The binder covers a face of β-strands and adjoining loops on the archaeal 30S ribosomal protein S24e, where a small hydrophobic patch lies among charged and polar side chains.

Target sequence: MEIIERKENTLLGRVEIFFALNHANAPTPSLSKMIEMVMKLEPGSKKDLIYIKNVNTRFGMARTNGLALIYESEEDANLEPEYIKSRHEIPEESSAEVSEGGDE

Starting nanobody (VHH): QVQLQESGGGLVQPGGSLRLSCAASGFTADMSLMSWVRQAPGEGREWVSDIGLSSGATFYADSVKGRFTIARDNVKNTLYLLMDSLKSDDTAVYYCARLDYYIGGGDSTPSEHWGQGTQVTVSS

Numbering is sequential along each chain and follows no antibody scheme. At the start, the binder's CDR1 loop lies over target F18 and L67, CDR2 reaches target I4 and R63, and CDR3 runs past target K53 and N54. All structures and binding changes are computational predictions, unconfirmed by measurement. Each variant is made from, and compared with, the best design so far, called the incumbent.

## Variant 1: L33D and Y101F

Binder L33 in CDR1 rests on target F18, while Y101 in CDR3 contacts target F18, N54 and N65 and hydrogen-bonds to the N54 backbone. The variant behaves in the model as a poorer binder and is dropped. It cannot be placed reliably on the target. A charge beside F18 or the missing hydroxyl could be responsible.

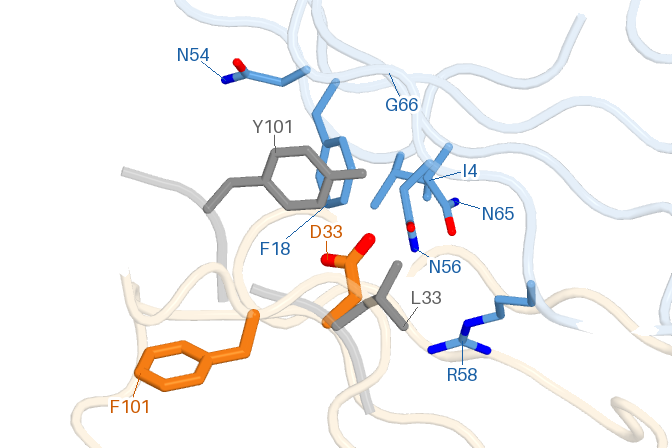
L33D and Y101F, overlaid on the earlier pose near target F18, N54 and N65, with old side chains gray, new ones orange and target residues blue. Here and below, any dashes link polar atoms that lie close in one sampled model; the discussion ignores those that don't recur across predictions.

## Variant 2: S108F

Binder S108 in CDR3 hydrogen-bonds through its backbone to target N54. S108F is predicted to be about level with the incumbent, which stays. The ring reaches target L67 and L69, but neighbouring CDR3 residues lose contacts, which may cancel the gain.

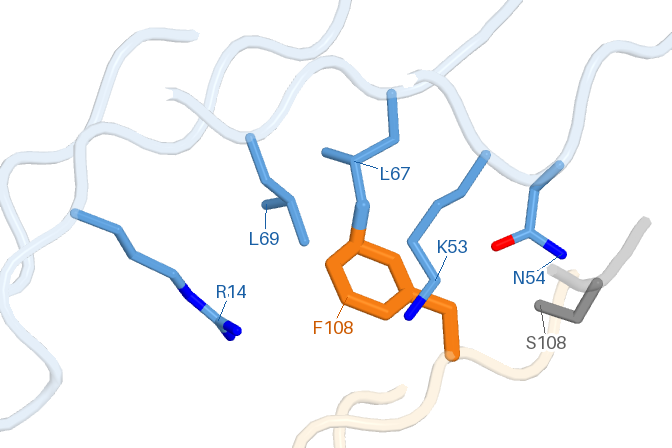
S108F near target N54, L67 and L69, with the old binder overlaid on the new pose.

## Variant 3: D30N

Binder D30 in CDR1 makes a backbone hydrogen bond to target K7. Under D30N, the modelled interface becomes neither stronger nor weaker, and the mutation is not kept. The asparagine only grazes K7, while binder S108 gains a hydrogen bond to target N54. The negative charge appears dispensable.

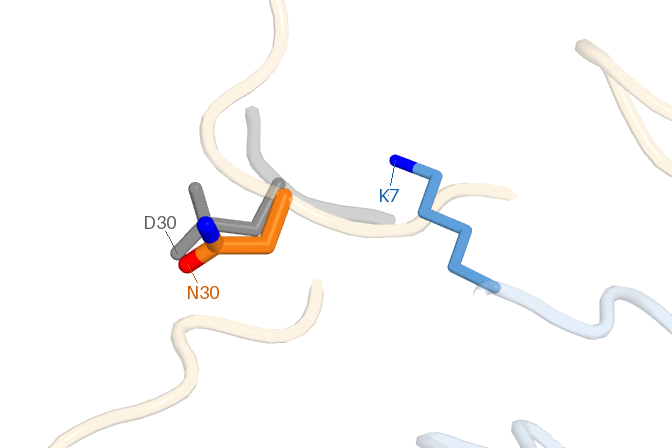
D30N beside target K7.

## Variant 4: D50T and G52A

In the binder's CDR2, D50 forms a salt bridge with target R63, and G52 lightly brushes target I4. The computed verdict is greatly reduced binding, so the incumbent stands. No dependable pose emerges. Loss of the salt bridge is a plausible cause, although the added methyl at position 52 may contribute.

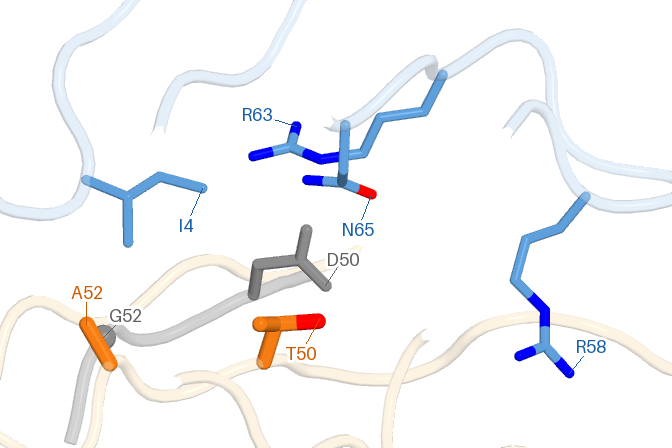
D50T and G52A with target I4, R58, R63 and N65.

## Variant 5: D50K

This mutation reverses the charge on binder D50, the partner of target R63. With D50K, the binder is expected to bind far less strongly, and aspartate stays. The new contacts are uncertain, but lysine would probably repel the arginine. Both variants lacking D50 fare badly, which suggests that the ion pair is an anchor.

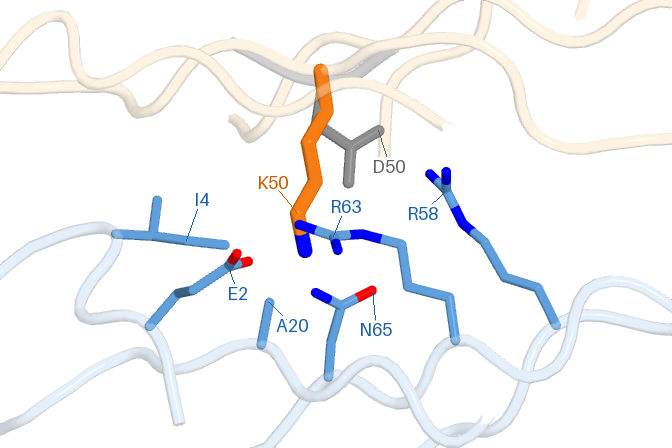
D50K overlaid on the earlier pose near target E2, R58 and R63.

## Variant 6: M31F

Binder M31 in CDR1 lies against target E16, F18 and L67. The variant behaves as an improved binder in the prediction and becomes the incumbent. Phenylalanine keeps those contacts and extends to target E5 and K7, while binder S54 gains a hydrogen bond to E5. A broad, rigid ring probably covers this strand surface better than flexible methionine.

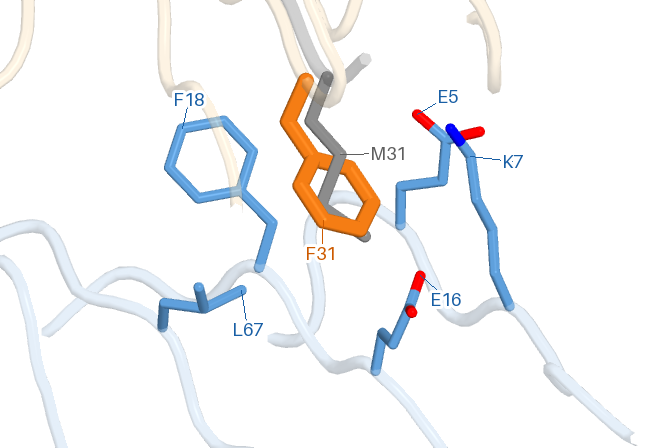
M31F with target E5, K7, E16, F18 and L67.

## Variant 7: S35Q and G105Y

Binder S35 in CDR1 hydrogen-bonds to target R58, and G105 in CDR3 skims target K53, E80 and P81. The pair is flagged as probably indistinguishable from the incumbent in predicted binding and is set aside. Glutamine retains the R58 bond, while the tyrosine meets P81 and bonds to K53 through its backbone. Contacts lost by binder L99 and Y101 may offset these additions.

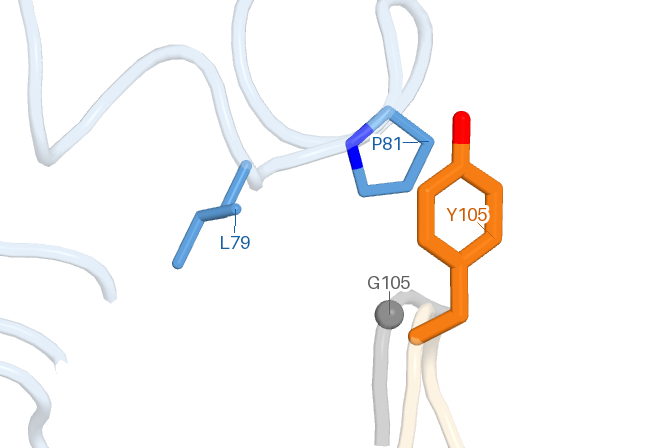
G105Y beside target L79 and P81.

## Variant 8: S54G

Binder S54 in CDR2 hydrogen-bonds to target E5. Under S54G, predicted interface strength stays about the same, and serine is retained. Glycine hardly reaches E5, so the bond seems to be worth little, perhaps because water can replace it.

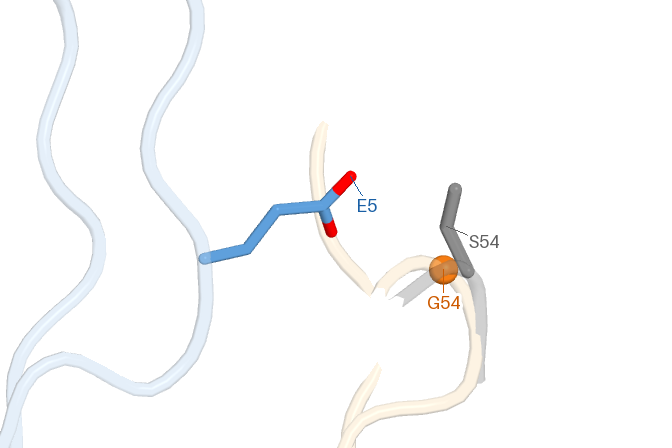
S54G beside target E5.

## Variant 9: L33Y

In the incumbent, binder L33 sits against target I4 and F18. The verdict on L33Y is reduced predicted binding, and leucine stays. Tyrosine keeps both contacts and adds a hydrogen bond to target N65, while CDR2 rearranges its bonds to target E5. The larger ring may disturb the fit by more than the new bond repays.

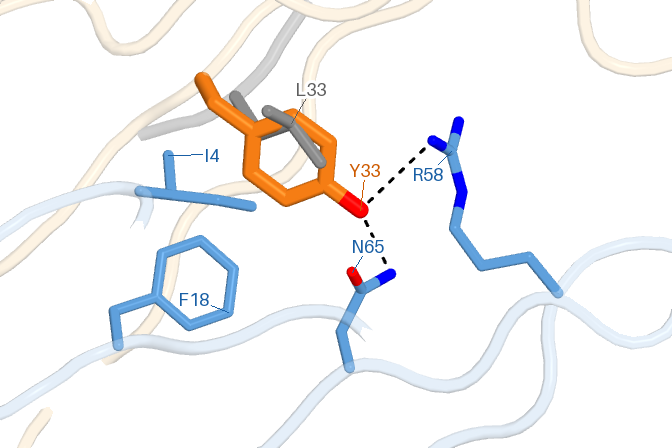
L33Y with target I4, F18, R58 and N65.

## Variant 10: L33N

The same binder leucine, on target I4 and F18, becomes a small polar amide. So mutated, the nanobody is expected to bind much less strongly, and the variant is discarded. It adopts a different pose, with binder N33 hydrogen-bonded to target Y83. The original arrangement probably depends on nonpolar packing here.

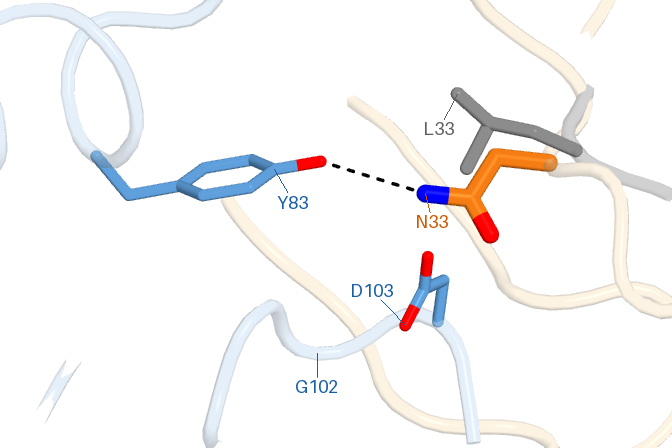
L33N near target Y83, G102 and D103, with the old binder overlaid on the new pose.

## Variant 11: Y101R

Binder Y101 covers target F18, N54, N65, G66 and L67 and hydrogen-bonds to the backbones of N54 and N65. Y101R behaves as a compromised binder in the model and is rejected. Arginine still bonds to both asparagines but packs only against F18 and N54. The aromatic ring's wider coverage is the likely difference.

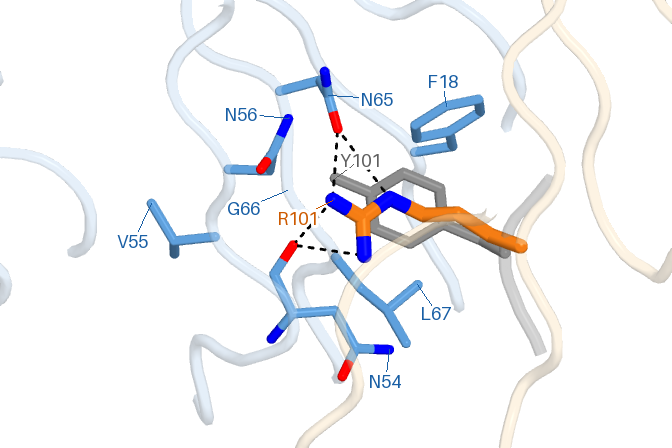
Y101R with target F18, N54, N65, G66 and L67.

## Variant 12: D107H

Binder D107 in CDR3 forms a salt bridge with target R87, touches target I84, and hydrogen-bonds to target Y83 and the N54 backbone. D107H is predicted to be tighter than the incumbent and replaces it. Histidine makes only glancing contact with target K53 and P81, which does not explain the gain. The loop may settle more favorably: binder L99 gains target F18 and binder G105 bonds to target R14, although Y101 and I103 in the same loop lose contacts.

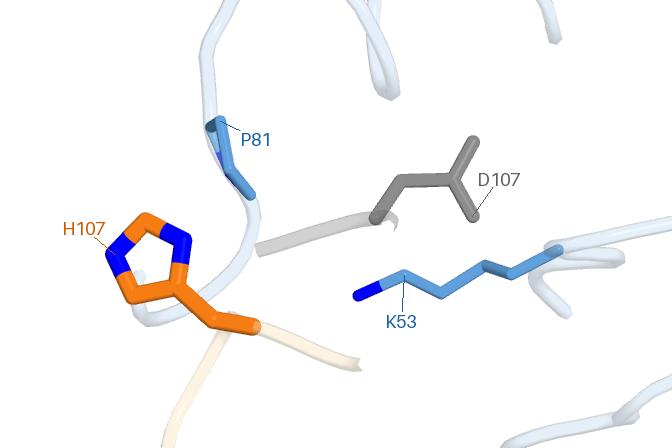
D107H near target K53 and P81, with the old binder overlaid on the new pose.

## Variant 13: G104R and S108T

In CDR3, binder G104 has no consistent partner, and S108 hydrogen-bonds to target N54. Under the two mutations, the modelled interface becomes stronger, and both are carried forward. Arginine also lacks a stable contact, whereas threonine keeps the N54 bond and adds packing against target K53 and L67. The extra methyl offers an explanation, but neither mutation is tested alone.

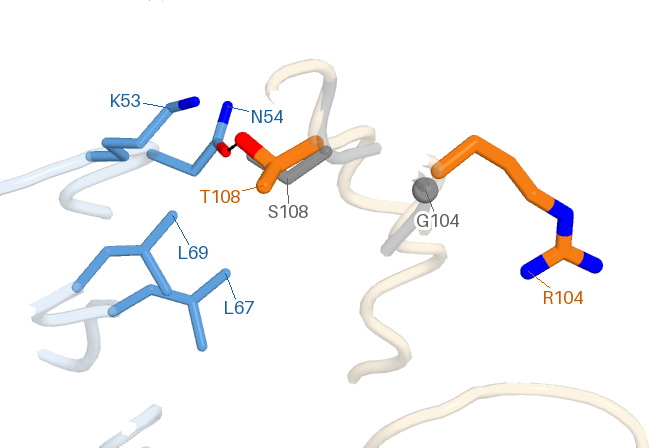
G104R and S108T with target K53, N54, L67 and L69.

## Variant 14: F31W and T108Y

Binder F31 spans target E5, K7, E16, F18 and L67, while T108 engages target K53, N54 and L67. The computed verdict is essentially unchanged binding, so neither mutation is kept. Tryptophan lies on target I4 and F18 and bonds to E5. Tyrosine covers target E16, F18 and L67 and bonds to E16. Binder L33 and L99 lose F18, so the larger rings seem mainly to redistribute contacts.

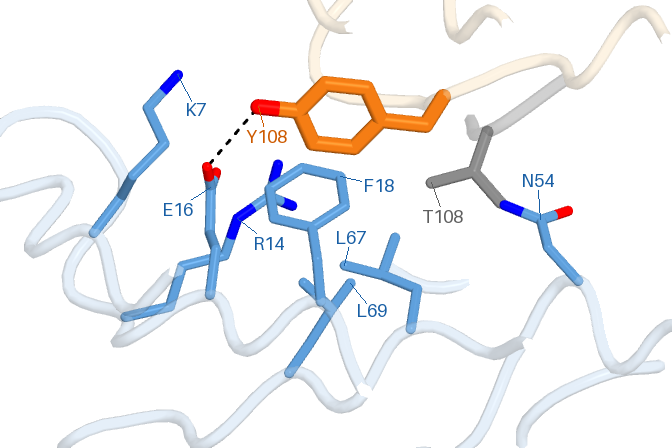
T108Y with target E16, F18, N54 and L67.

## Variant 15: S55K

Binder S55 in CDR2 hydrogen-bonds to the backbone of target I4 and touches target E5. With S55K, the binder is expected to bind about as strongly, and the incumbent stays. Lysine loses the bond but remains against E5, where charge attraction may compensate.

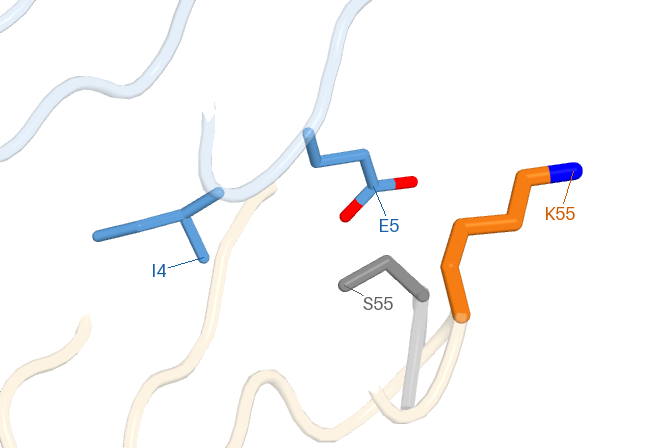
S55K beside target I4 and E5.

## Variant 16: F31A and G106I

Binder F31 covers the patch around target F18, and G106 in CDR3 makes a backbone hydrogen bond to target K53. The variant is modelled as a much poorer binder and is dropped. Alanine retains only F18, while isoleucine keeps the K53 bond and meets target L79, E80 and P81. Losing the ring probably matters, though G106I may share the cost.

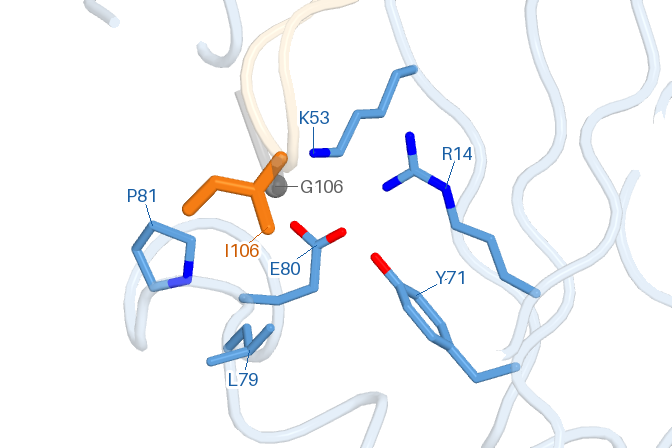
G106I with target K53, L79, E80 and P81.

## Variant 17: G106I and H107D

Binder G106 bonds to target K53, and H107 now rests on target P81. The pair is flagged as probably looser than the incumbent in the prediction and is not adopted. Isoleucine again reaches target L79, E80 and P81, but aspartate finds no lasting partner, and binder T108 loses K53. This agrees with the earlier preference for H107, without separating the two effects.

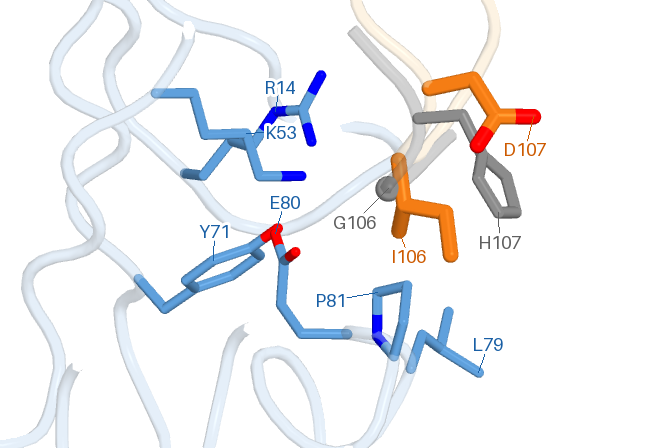
G106I and H107D with target K53, L79, E80 and P81.

## The resulting design

The best design is variant 13, which carries M31F, G104R, D107H and S108T. Its predicted binding is far better than that of the start, and its interface is modelled with moderate confidence.

Final sequence: QVQLQESGGGLVQPGGSLRLSCAASGFTADFSLMSWVRQAPGEGREWVSDIGLSSGATFYADSVKGRFTIARDNVKNTLYLLMDSLKSDDTAVYYCARLDYYIRGGHTTPSEHWGQGTQVTVSS

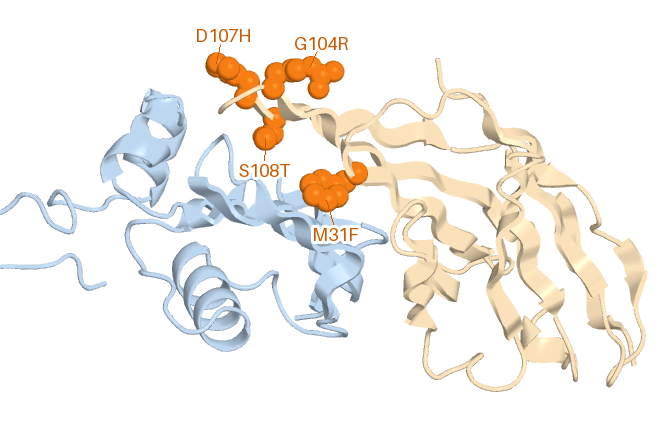
The whole final complex, with the target pale blue, the binder pale orange and side chains that differ from the start as orange spheres.

The predictions favor a binder that covers the patch around target F18 and L67 with well-fitted nonpolar and aromatic side chains: phenylalanine at binder position 31, leucine at 33 and tyrosine at 101. They also favor an acid at binder position 50, opposite target R63. In CDR3, they prefer histidine to aspartate at 107, and favor T108, against target K53, N54 and L67, in combination with binder R104. Binder positions 30, 54 and 55 tolerate the substitutions tried.

The changes to avoid in the binder are small polar or bulkier residues at 33, loss or reversal of the charge at 50, and arginine at 101. Alanine at 31 and isoleucine at 106 are also suspect, though each appears only in double mutants. Extra contacts alone do not ensure better predicted binding, since large side chains on this surface often gain them at their neighbours' expense.